# Designing a minibinder against an Amycolatopsis peptidase M41 domain-containing protein

The target was a peptidase M41 domain-containing protein from Amycolatopsis, or possibly a single domain of it.

Target sequence: MGRPRYDTDEALALGALAAHEAGHGVIAVVQGIEVAHCHLDTTSGHTRHRDVSADQPEISLAILLAGQEAEAYWLTRYAGYWFGSALRAAADSSEHDLCEVRRLRRHTGLSEGRIRSRTRSLVRRHWSRIDRAAHRLYTRGHLSGSAL

Starting binder: GKEEALKAIDDFLAAFKKAFKGEEMEFAKRYLDNLRKKVKKGKMTNAELDKAIADQKQDVKDALKEVKDEDDKKAIQAALDALIEAQEKLFRN

Predicted complex (target, then binder):
Amino acid sequence: MGRPRYDTDEALALGALAAHEAGHGVIAVVQGIEVAHCHLDTTSGHTRHRDVSADQPEISLAILLAGQEAEAYWLTRYAGYWFGSALRAAADSSEHDLCEVRRLRRHTGLSEGRIRSRTRSLVRRHWSRIDRAAHRLYTRGHLSGSAL
Amino acid sequence: GKEEALKAIDDFLAAFKKAFKGEEMEFAKRYLDNLRKKVKKGKMTNAELDKAIADQKQDVKDALKEVKDEDDKKAIQAALDALIEAQEKLFRN
């Protein structure tokens, strides 16, 4: 039997944050958006990618939602969450992303539900890539976009 | 006690499995495996128990929206009610 990968509360919190950032990064890349890097320290993380064209707001929405969605799926696999509970927990750490989602929806009229469904499917489809990127980000504190 | 709670977990999984395959069942199983560990080893504060039960109720409510078979719905709800009762008896201070 293999050992648990994330075996303390601190490791779980940092792993969840890494999954959040890896979700942004991988989902940006698979939609053709260049990512410069992901960074992670003990209390915060970020993913830096090129600006998405104003003509492609659905790509922006998917990248923004991908943090919460990837974190939620990660929590179901590593922290014993049911998916609904995982989404609620990940929403608490996604306030900035979700605020920007609301701003974009107001300008564009896009359905958050439809884009979230698509984003959820992308996260599932690319899960092994997100999981690997999250673990590398967790262990290294930094990941270049070319390594996503 | 613990045995009643462990049986309630097993009964819930059996009822849930009749209505759900794939990912929804995997999520439920992972959650309940974690709950089984808490039943075997630990205590919960009343606040922790309240949150766990509220989450269980909400997650099952959401899952049941996708269940068309009324007998399956009733079985899952009854199994949840029994699981909640077992957790209350085991953990409530």
């Amino acid at each position: 039997m293999g050992r648990p990968r994330y075996d303390t509360d601190e490791a779980l919190a940092l792993g969840a944050l890494a999954a959040h950032e890896a979700g942004h990064g991988v989902i940006a890349v698979v939609q053709g958006i260049e990512v410069a890097h992901c960074h992670l320290d003990t209390t915060s993380g970020h993913t830096r990618h090129r600006d998405v064209s104003a003509d492609q707001p659905e790509i922006s929405l998917a990248i923004l939602l991908a943090g919460q969605e990837a974190e939620a799926y990660w929590l179901t696999r590593y922290a014993g969450y049911w998916f609904g509970s995982a989404l609620r927990a990940a929403a608490d750490s996604s306030e900035h992303d979700l605020c920007e989602v609301r701003r974009l929806r107001r300008h564009t009229g896009l359905s958050e539900g439809r884009i979230r469904s698509r984003t959820r499917s992308l996260v599932r489809r690319h899960w092994s890539r997100i999981d690997r990127a999250a673990h590398r980000l967790y262990t290294r504190g930094h990941l270049s976009g070319s390594a996503l | 006690g613990k045995e009643e709670a462990l049986k309630a977990i097993d009964d819930f999984l059996a009822a849930f499995k009749k209505a759900f395959k794939g990912e929804e069942m995997e999520f439920a199983k992972r959650y309940l495996d974690n709950l089984r560990k808490k039943v075997k080893k630990g205590k919960m504060t009343n606040a922790e128990l309240d949150k766990a039960i509220a989450d269980q109720k909400q997650d099952v409510k959401d899952a049941l929206k996708e269940v068309k078979d009324e007998d399956d719905k009733k079985a899952i709800q009854a199994a949840l009610d029994a699981l909640i009762e077992a957790q209350e008896k085991l953990f409530r201070n």

All structures and outcomes below were computed by structure prediction, and none was verified experimentally.

## Helices 1 and 2 and the target surface around Trp82

The first mutant was p.Arg30Tyr+p.Tyr31Arg, in binder helix 2. Arg30 had lain against target Arg77 despite their like charges, and Tyr31 against target Trp82. Predicted binding was sharply reduced, and the complex could not be modelled with confidence. Trading an aromatic neighbor of tryptophan for a flexible, charged chain may have outweighed any relief from charge repulsion.

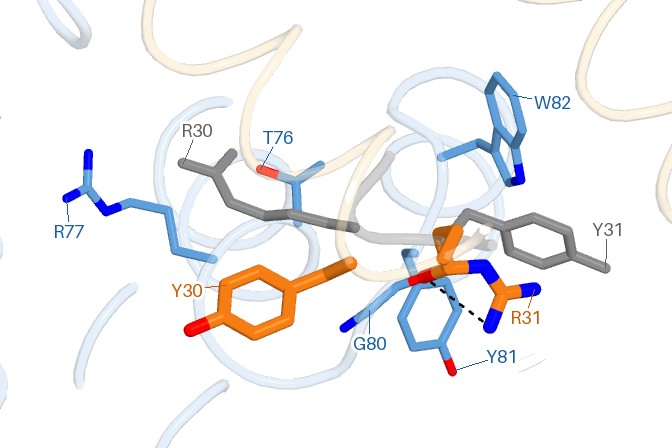
Close-up of p.Arg30Tyr+p.Tyr31Arg with target Thr76, Arg77 and Trp82, showing old side chains in gray, new ones in orange and target residues in blue. In every panel, a dashed line is a polar contact in that particular model; the discussion ignores those that don't recur across predictions.

In helix 1, p.Phe12Tyr+p.Phe16Gln replaced two phenylalanines that both touched target Trp82. The pair was predicted to be strongly deleterious. No reliable binding arrangement emerged, perhaps because both substitutions put polar groups where the indole ring had enjoyed nonpolar cover.

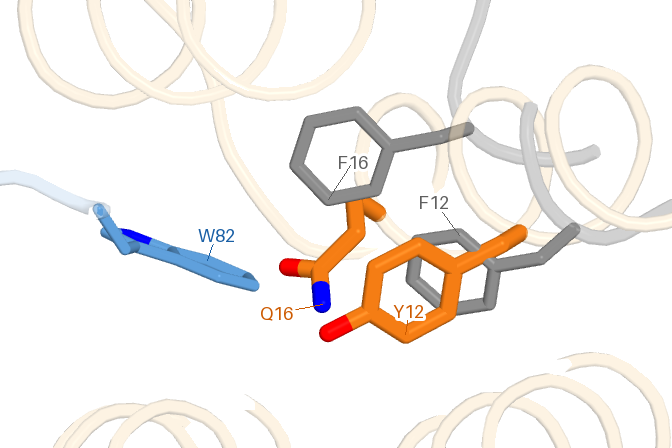
The p.Phe12Tyr+p.Phe16Gln substitutions with target Trp82.

Next came p.Phe27Gly+p.Arg30Met. Binder Phe27 had rested against target Tyr73, Thr76 and Phe83, with Arg30 beside target Arg77. Predicted affinity was much lower, and the binder's placement became uncertain. Glycine removes the whole ring and tends to destabilize helices, which made it the likelier cause, although the methionine could have contributed.

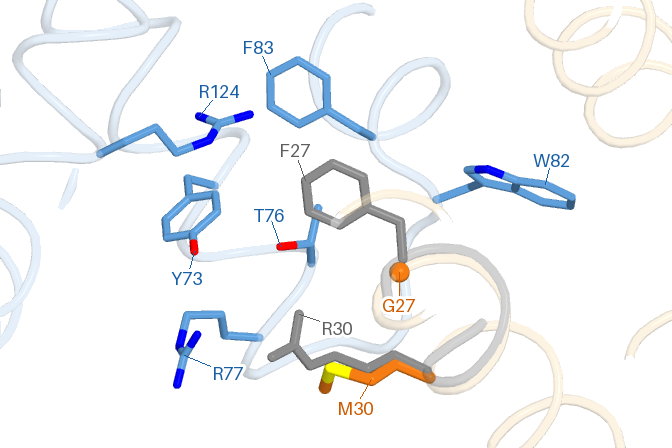
The p.Phe27Gly+p.Arg30Met mutant laid onto the earlier design's pose, with target Tyr73, Thr76, Arg77 and Phe83.

With p.Phe27Gln+p.Asp55Asn, the same ring was changed along with a helix 3 aspartate that formed a salt bridge to target Arg88. This was computed to be unfavorable. Gln27 reached only target Phe83, while Asn55 touched target Ser85 and made no salt bridge. Either the reduced coverage of the aromatic patch or the missing charge pair could have been responsible.

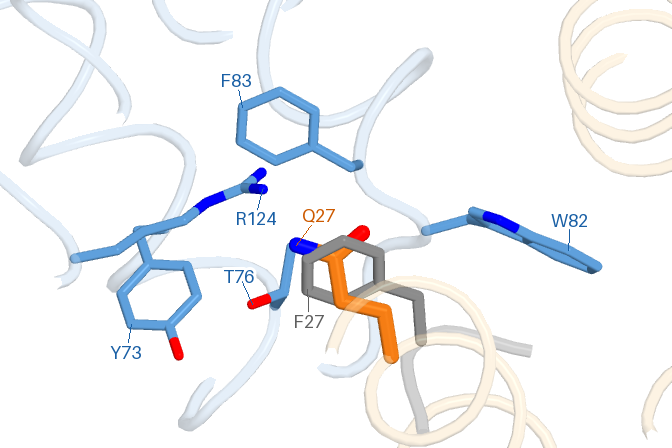
The p.Phe27Gln substitution with target Tyr73, Thr76 and Phe83.

The mutant p.Tyr31Gln+p.Asp59Phe altered two neighbors of target Trp82. Asp59, in helix 3, had also touched target Gly84, hydrogen-bonded to the backbone and side chain of Ser85, and paired with Arg88. Predicted binding was greatly reduced, with no dependable model of the complex. Phenylalanine can make none of those polar bonds, and losing the Tyr31 ring probably added to the cost.

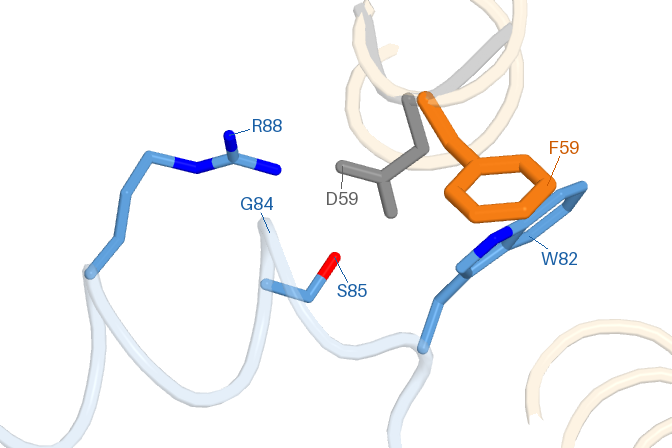
The p.Asp59Phe substitution, with the mutant laid onto the earlier design's pose, beside target Trp82, Gly84, Ser85 and Arg88.

In p.Gly1Ser+p.Arg30Tyr, the arginine facing target Arg77 was replaced together with the binder's first residue, which had no lasting target contact. Predicted affinity was lower. Tyr30 still leaned on target Arg77 and Ser1 stayed off the interface, so removing the like charge brought no evident benefit. The milder loss than in the first mutant suggested that p.Tyr31Arg had done additional harm there.

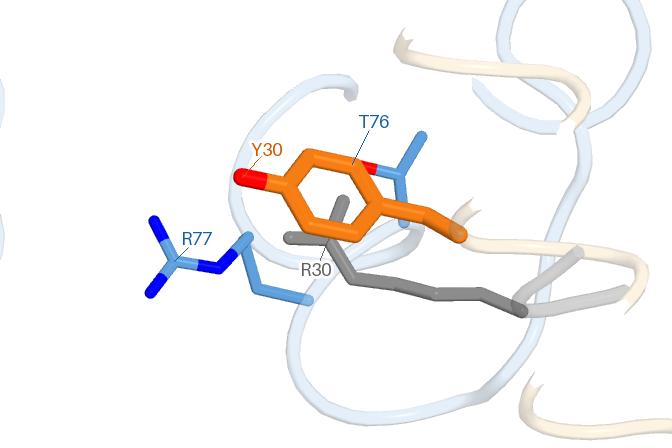
The p.Arg30Tyr substitution with target Thr76 and Arg77.

The substitutions p.Phe27Arg+p.Ala28Leu changed the ring against target Tyr73, Thr76 and Phe83 and the small alanine against target Trp82. They were computed to be highly unfavorable, and the model could not settle on a bound position. Arginine would add positive charge near target Arg124, while leucine may have been too bulky for the space beside the indole.

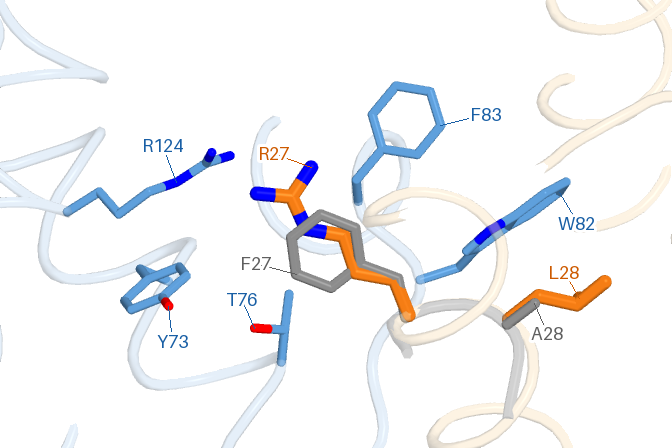
The p.Phe27Arg+p.Ala28Leu substitutions with target Tyr73, Trp82, Phe83 and Arg124.

## The margins of the interface and helix 2

Neither residue replaced in p.Phe20His+p.Ala52Leu, one in a binder loop and one in helix 3, had made regular contact with the target. Predicted binding was improved, and this mutant became the baseline. The new side chains also stayed clear of the target, but binder Arg30 gained a hydrogen bond to the backbone of target Thr76. The effect may have come through the binder's own fold, as direct contacts at these positions did not explain it.

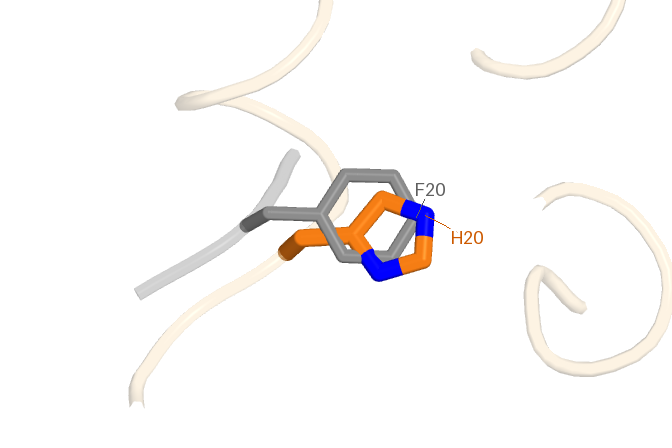
The p.Phe20His substitution, with no target residue close enough to be drawn.

On this background, p.Phe16Leu+p.Glu23Tyr changed a contact with target Trp82 and the helix 2 glutamate that formed a salt bridge to target Arg124. Predicted affinity was far lower. Leu16 only grazed the tryptophan, and Tyr23 lay against the arginine without a charge to pair with it. New contacts from binder Tyr31 to target Tyr81 and from binder Asp55 to target Ser85 apparently did not compensate.

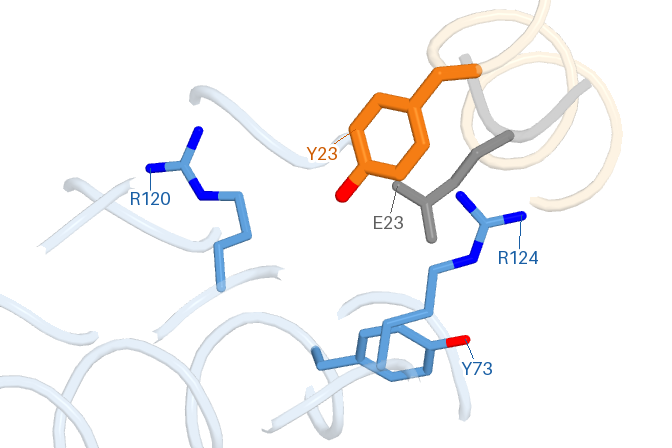
The p.Glu23Tyr substitution with target Tyr73, Arg120 and Arg124.

Then p.Arg30Tyr+p.Tyr31Phe was tried. In this baseline, binder Arg30 hydrogen-bonded to target Thr76 while touching Arg77, and binder Tyr31 still met target Trp82. The combination was predicted to be severely deleterious and gave no trustworthy complex. Tyr30 probably could not reproduce the arginine's hydrogen bonds, and the hydroxyl removed from position 31 may have mattered too.

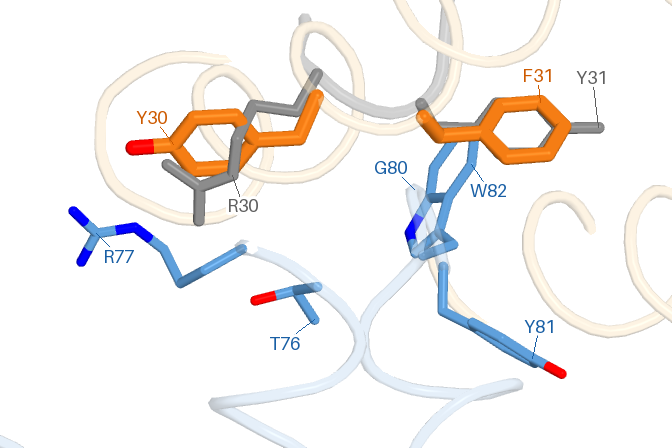
The p.Arg30Tyr+p.Tyr31Phe substitutions with target Thr76, Arg77, Tyr81 and Trp82.

Also in helix 2, p.Met25Leu+p.Ala28Val changed a methionine outside the interface and the alanine against target Trp82. Predicted binding was reduced. Val28 kept that contact, Leu25 made none, and binder Phe27 now touched target Arg124 as well. Valine's branched side chain is less suited to a helix and may have crowded the indole, consistent with the earlier loss when leucine occupied position 28.

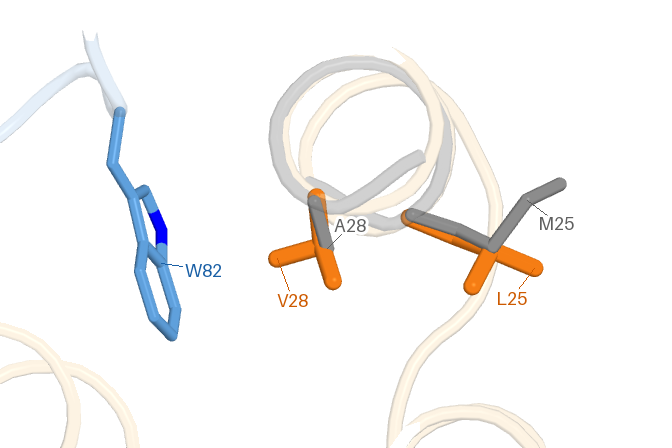
The p.Met25Leu+p.Ala28Val substitutions with target Trp82.

## Helix 3 and the target's Gly84 to Arg88 segment

The mutant p.Gln58Tyr+p.Ala82Asp replaced a glutamine that touched target Arg88 and a helix 4 alanine away from the interface. Predicted affinity was higher, so both substitutions were carried into the baseline. Tyr58 spread across target Gly84, Ser85 and Arg88, while binder Asp82 remained out of contact.

Binder Asp59 lost its salt bridge to target Arg88 but gained a hydrogen bond to the Gly84 backbone, and both it and binder Asp55 now rested against target Ser85. A flat ring plausibly suited the open surface over a glycine, though an indirect contribution from p.Ala82Asp could not be excluded.

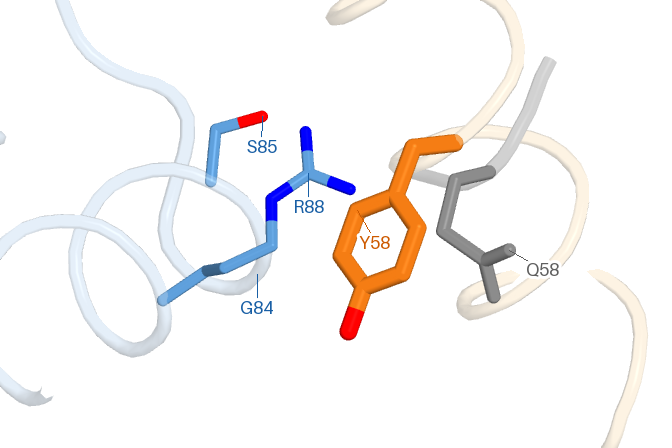
The p.Gln58Tyr substitution with target Gly84, Ser85 and Arg88.

Next, p.Phe12Tyr+p.Tyr58Phe added a hydroxyl to a ring touching target Trp82 and removed one from the ring over target Gly84, Ser85 and Arg88. The exchange was computed to be very unfavorable. Tyr12 still met the tryptophan, but Phe58 no longer reached Ser85. Binder Asp59 also lost touch with target Gly84, as did binder Val60 with target Trp82. Either change might have unsettled the seating of helix 3.

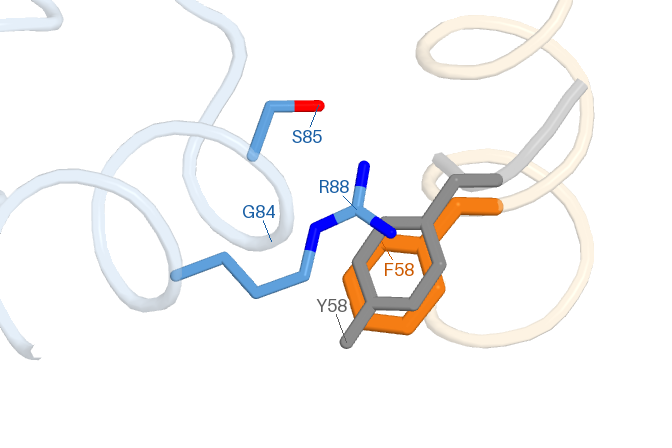
The p.Tyr58Phe substitution with target Gly84, Ser85 and Arg88.

## Helix 2 along the target's Tyr73 to Phe83 stretch

In p.Ala28Pro+p.Arg30Lys, the substituted residues had contacted target Trp82 and Arg77, respectively. Predicted binding was drastically reduced, and the binder could not be placed reliably. Proline lacks the backbone amide hydrogen needed within a helix and probably distorted helix 2, so this said little about whether lysine could stand in for arginine.

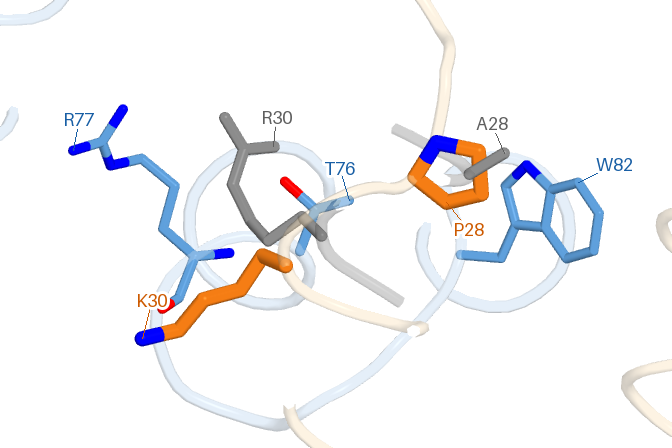
The p.Ala28Pro+p.Arg30Lys mutant laid onto the earlier design's pose, with target Thr76, Arg77 and Trp82.

The pair p.Tyr31Phe+p.Lys51Arg made conservative changes to the ring against target Trp82 and to a helix 3 lysine that just brushed target Tyr81. Predicted affinity was much lower. Phe31 retained its contact, Arg51 made no persistent one, and binder Glu24 gained a hydrogen bond to target Trp82. However, binder Tyr58 lost target Ser85, and binder Asp59 lost its hydrogen bond and contact with target Gly84. Helix 3 seemed to have loosened, although the contacts did not reveal why.

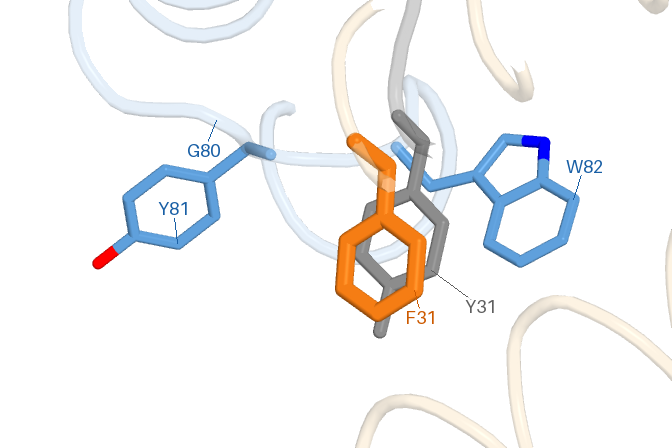
The p.Tyr31Phe substitution with target Gly80, Tyr81 and Trp82.

With p.Phe16Leu+p.Tyr31Val, two aromatic neighbors of target Trp82 became aliphatic. This was predicted to be strongly deleterious. Val31 touched target Gly80 and Trp82, Leu16 fell out of contact, and the binder shifted. Its Phe12 left the tryptophan, its Glu24 took over from Glu23 in pairing with target Arg124, and its Arg30 engaged the target's Arg77 backbone and Tyr78. The larger rings had probably helped hold the binder in register.

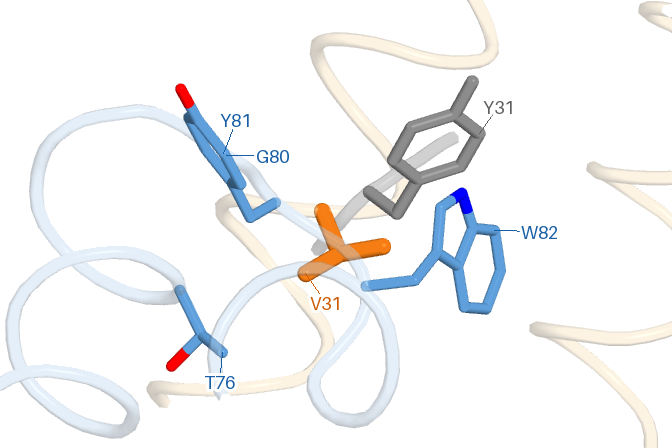
The p.Tyr31Val substitution with target Gly80, Tyr81 and Trp82.

The mutant p.Met25Leu+p.Phe27His again changed the noncontacting methionine, this time with the ring against target Tyr73, Thr76 and Phe83. The pair was computed to be favorable and became the baseline. His27 kept Tyr73 and Phe83 but not Thr76, Leu25 stayed off the target, and the backbone of binder Asp55 gained a hydrogen bond to target Ser85.

Unlike glycine, glutamine or arginine, histidine preserved an aromatic ring, which may explain why this polar residue was accommodated. Since p.Met25Leu had also appeared in an unfavorable mutant, its own contribution remained unresolved.

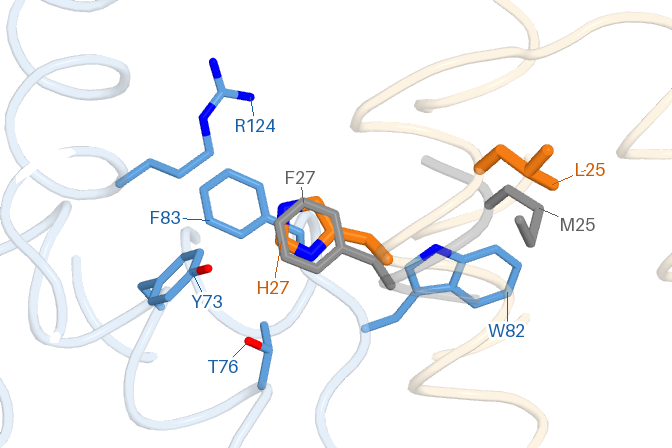
The p.Met25Leu+p.Phe27His substitutions with target Tyr73, Thr76 and Phe83.

## What the predictions favored on this target

The best design overall carried p.Phe20His+p.Met25Leu+p.Phe27His+p.Ala52Leu+p.Gln58Tyr+p.Ala82Asp. Its predicted binding was greatly improved over the starting binder, and its interface was modelled with confidence.

Final binder: GKEEALKAIDDFLAAFKKAHKGEELEHAKRYLDNLRKKVKKGKMTNAELDKLIADQKYDVKDALKEVKDEDDKKAIQAALDDLIEAQEKLFRN

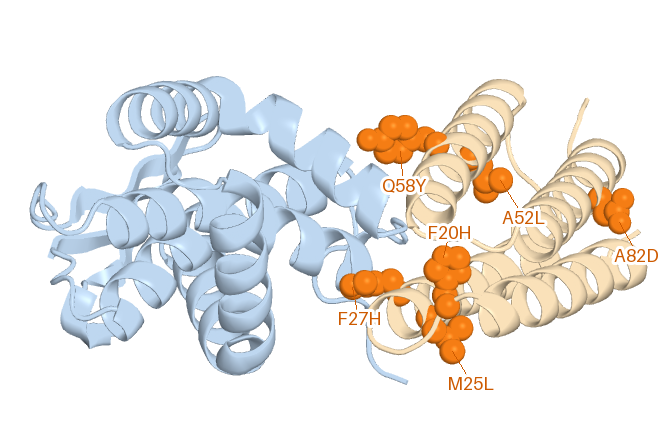
The whole final complex, with the target in pale blue, the binder in pale orange and side chains that differ from the start as orange spheres.

Because substitutions came in pairs, preferences at single positions remained inferences. Above all, the predictions favored enclosing target Trp82 with binder Phe12, Phe16, Ala28, Tyr31 and Val60. That meant large rings at 12, 16 and 31 and a small, helix-friendly side chain at 28. Every mutant that altered one of those four positions had lower predicted affinity, even when the change was only between phenylalanine and tyrosine.

Along helix 2, the models favored an aromatic ring at 27 against target Tyr73 and Phe83, glutamate at 23 opposite target Arg124, and arginine at 30 against target Thr76 and Arg77, despite the like charge. Binder Asn34 touched target Gly80 but was never varied. In helix 3, the favored arrangement had Asp55 pairing with target Arg88, Tyr58 covering target Gly84, Ser85 and Arg88, and Asp59 hydrogen-bonding to target Gly84 and Ser85.

The predictions argued against shrinking the rings around target Trp82 or making them more polar, adding bulk at 28, putting glycine or proline into helix 2, and removing the acidic side chains at 23, 55 or 59.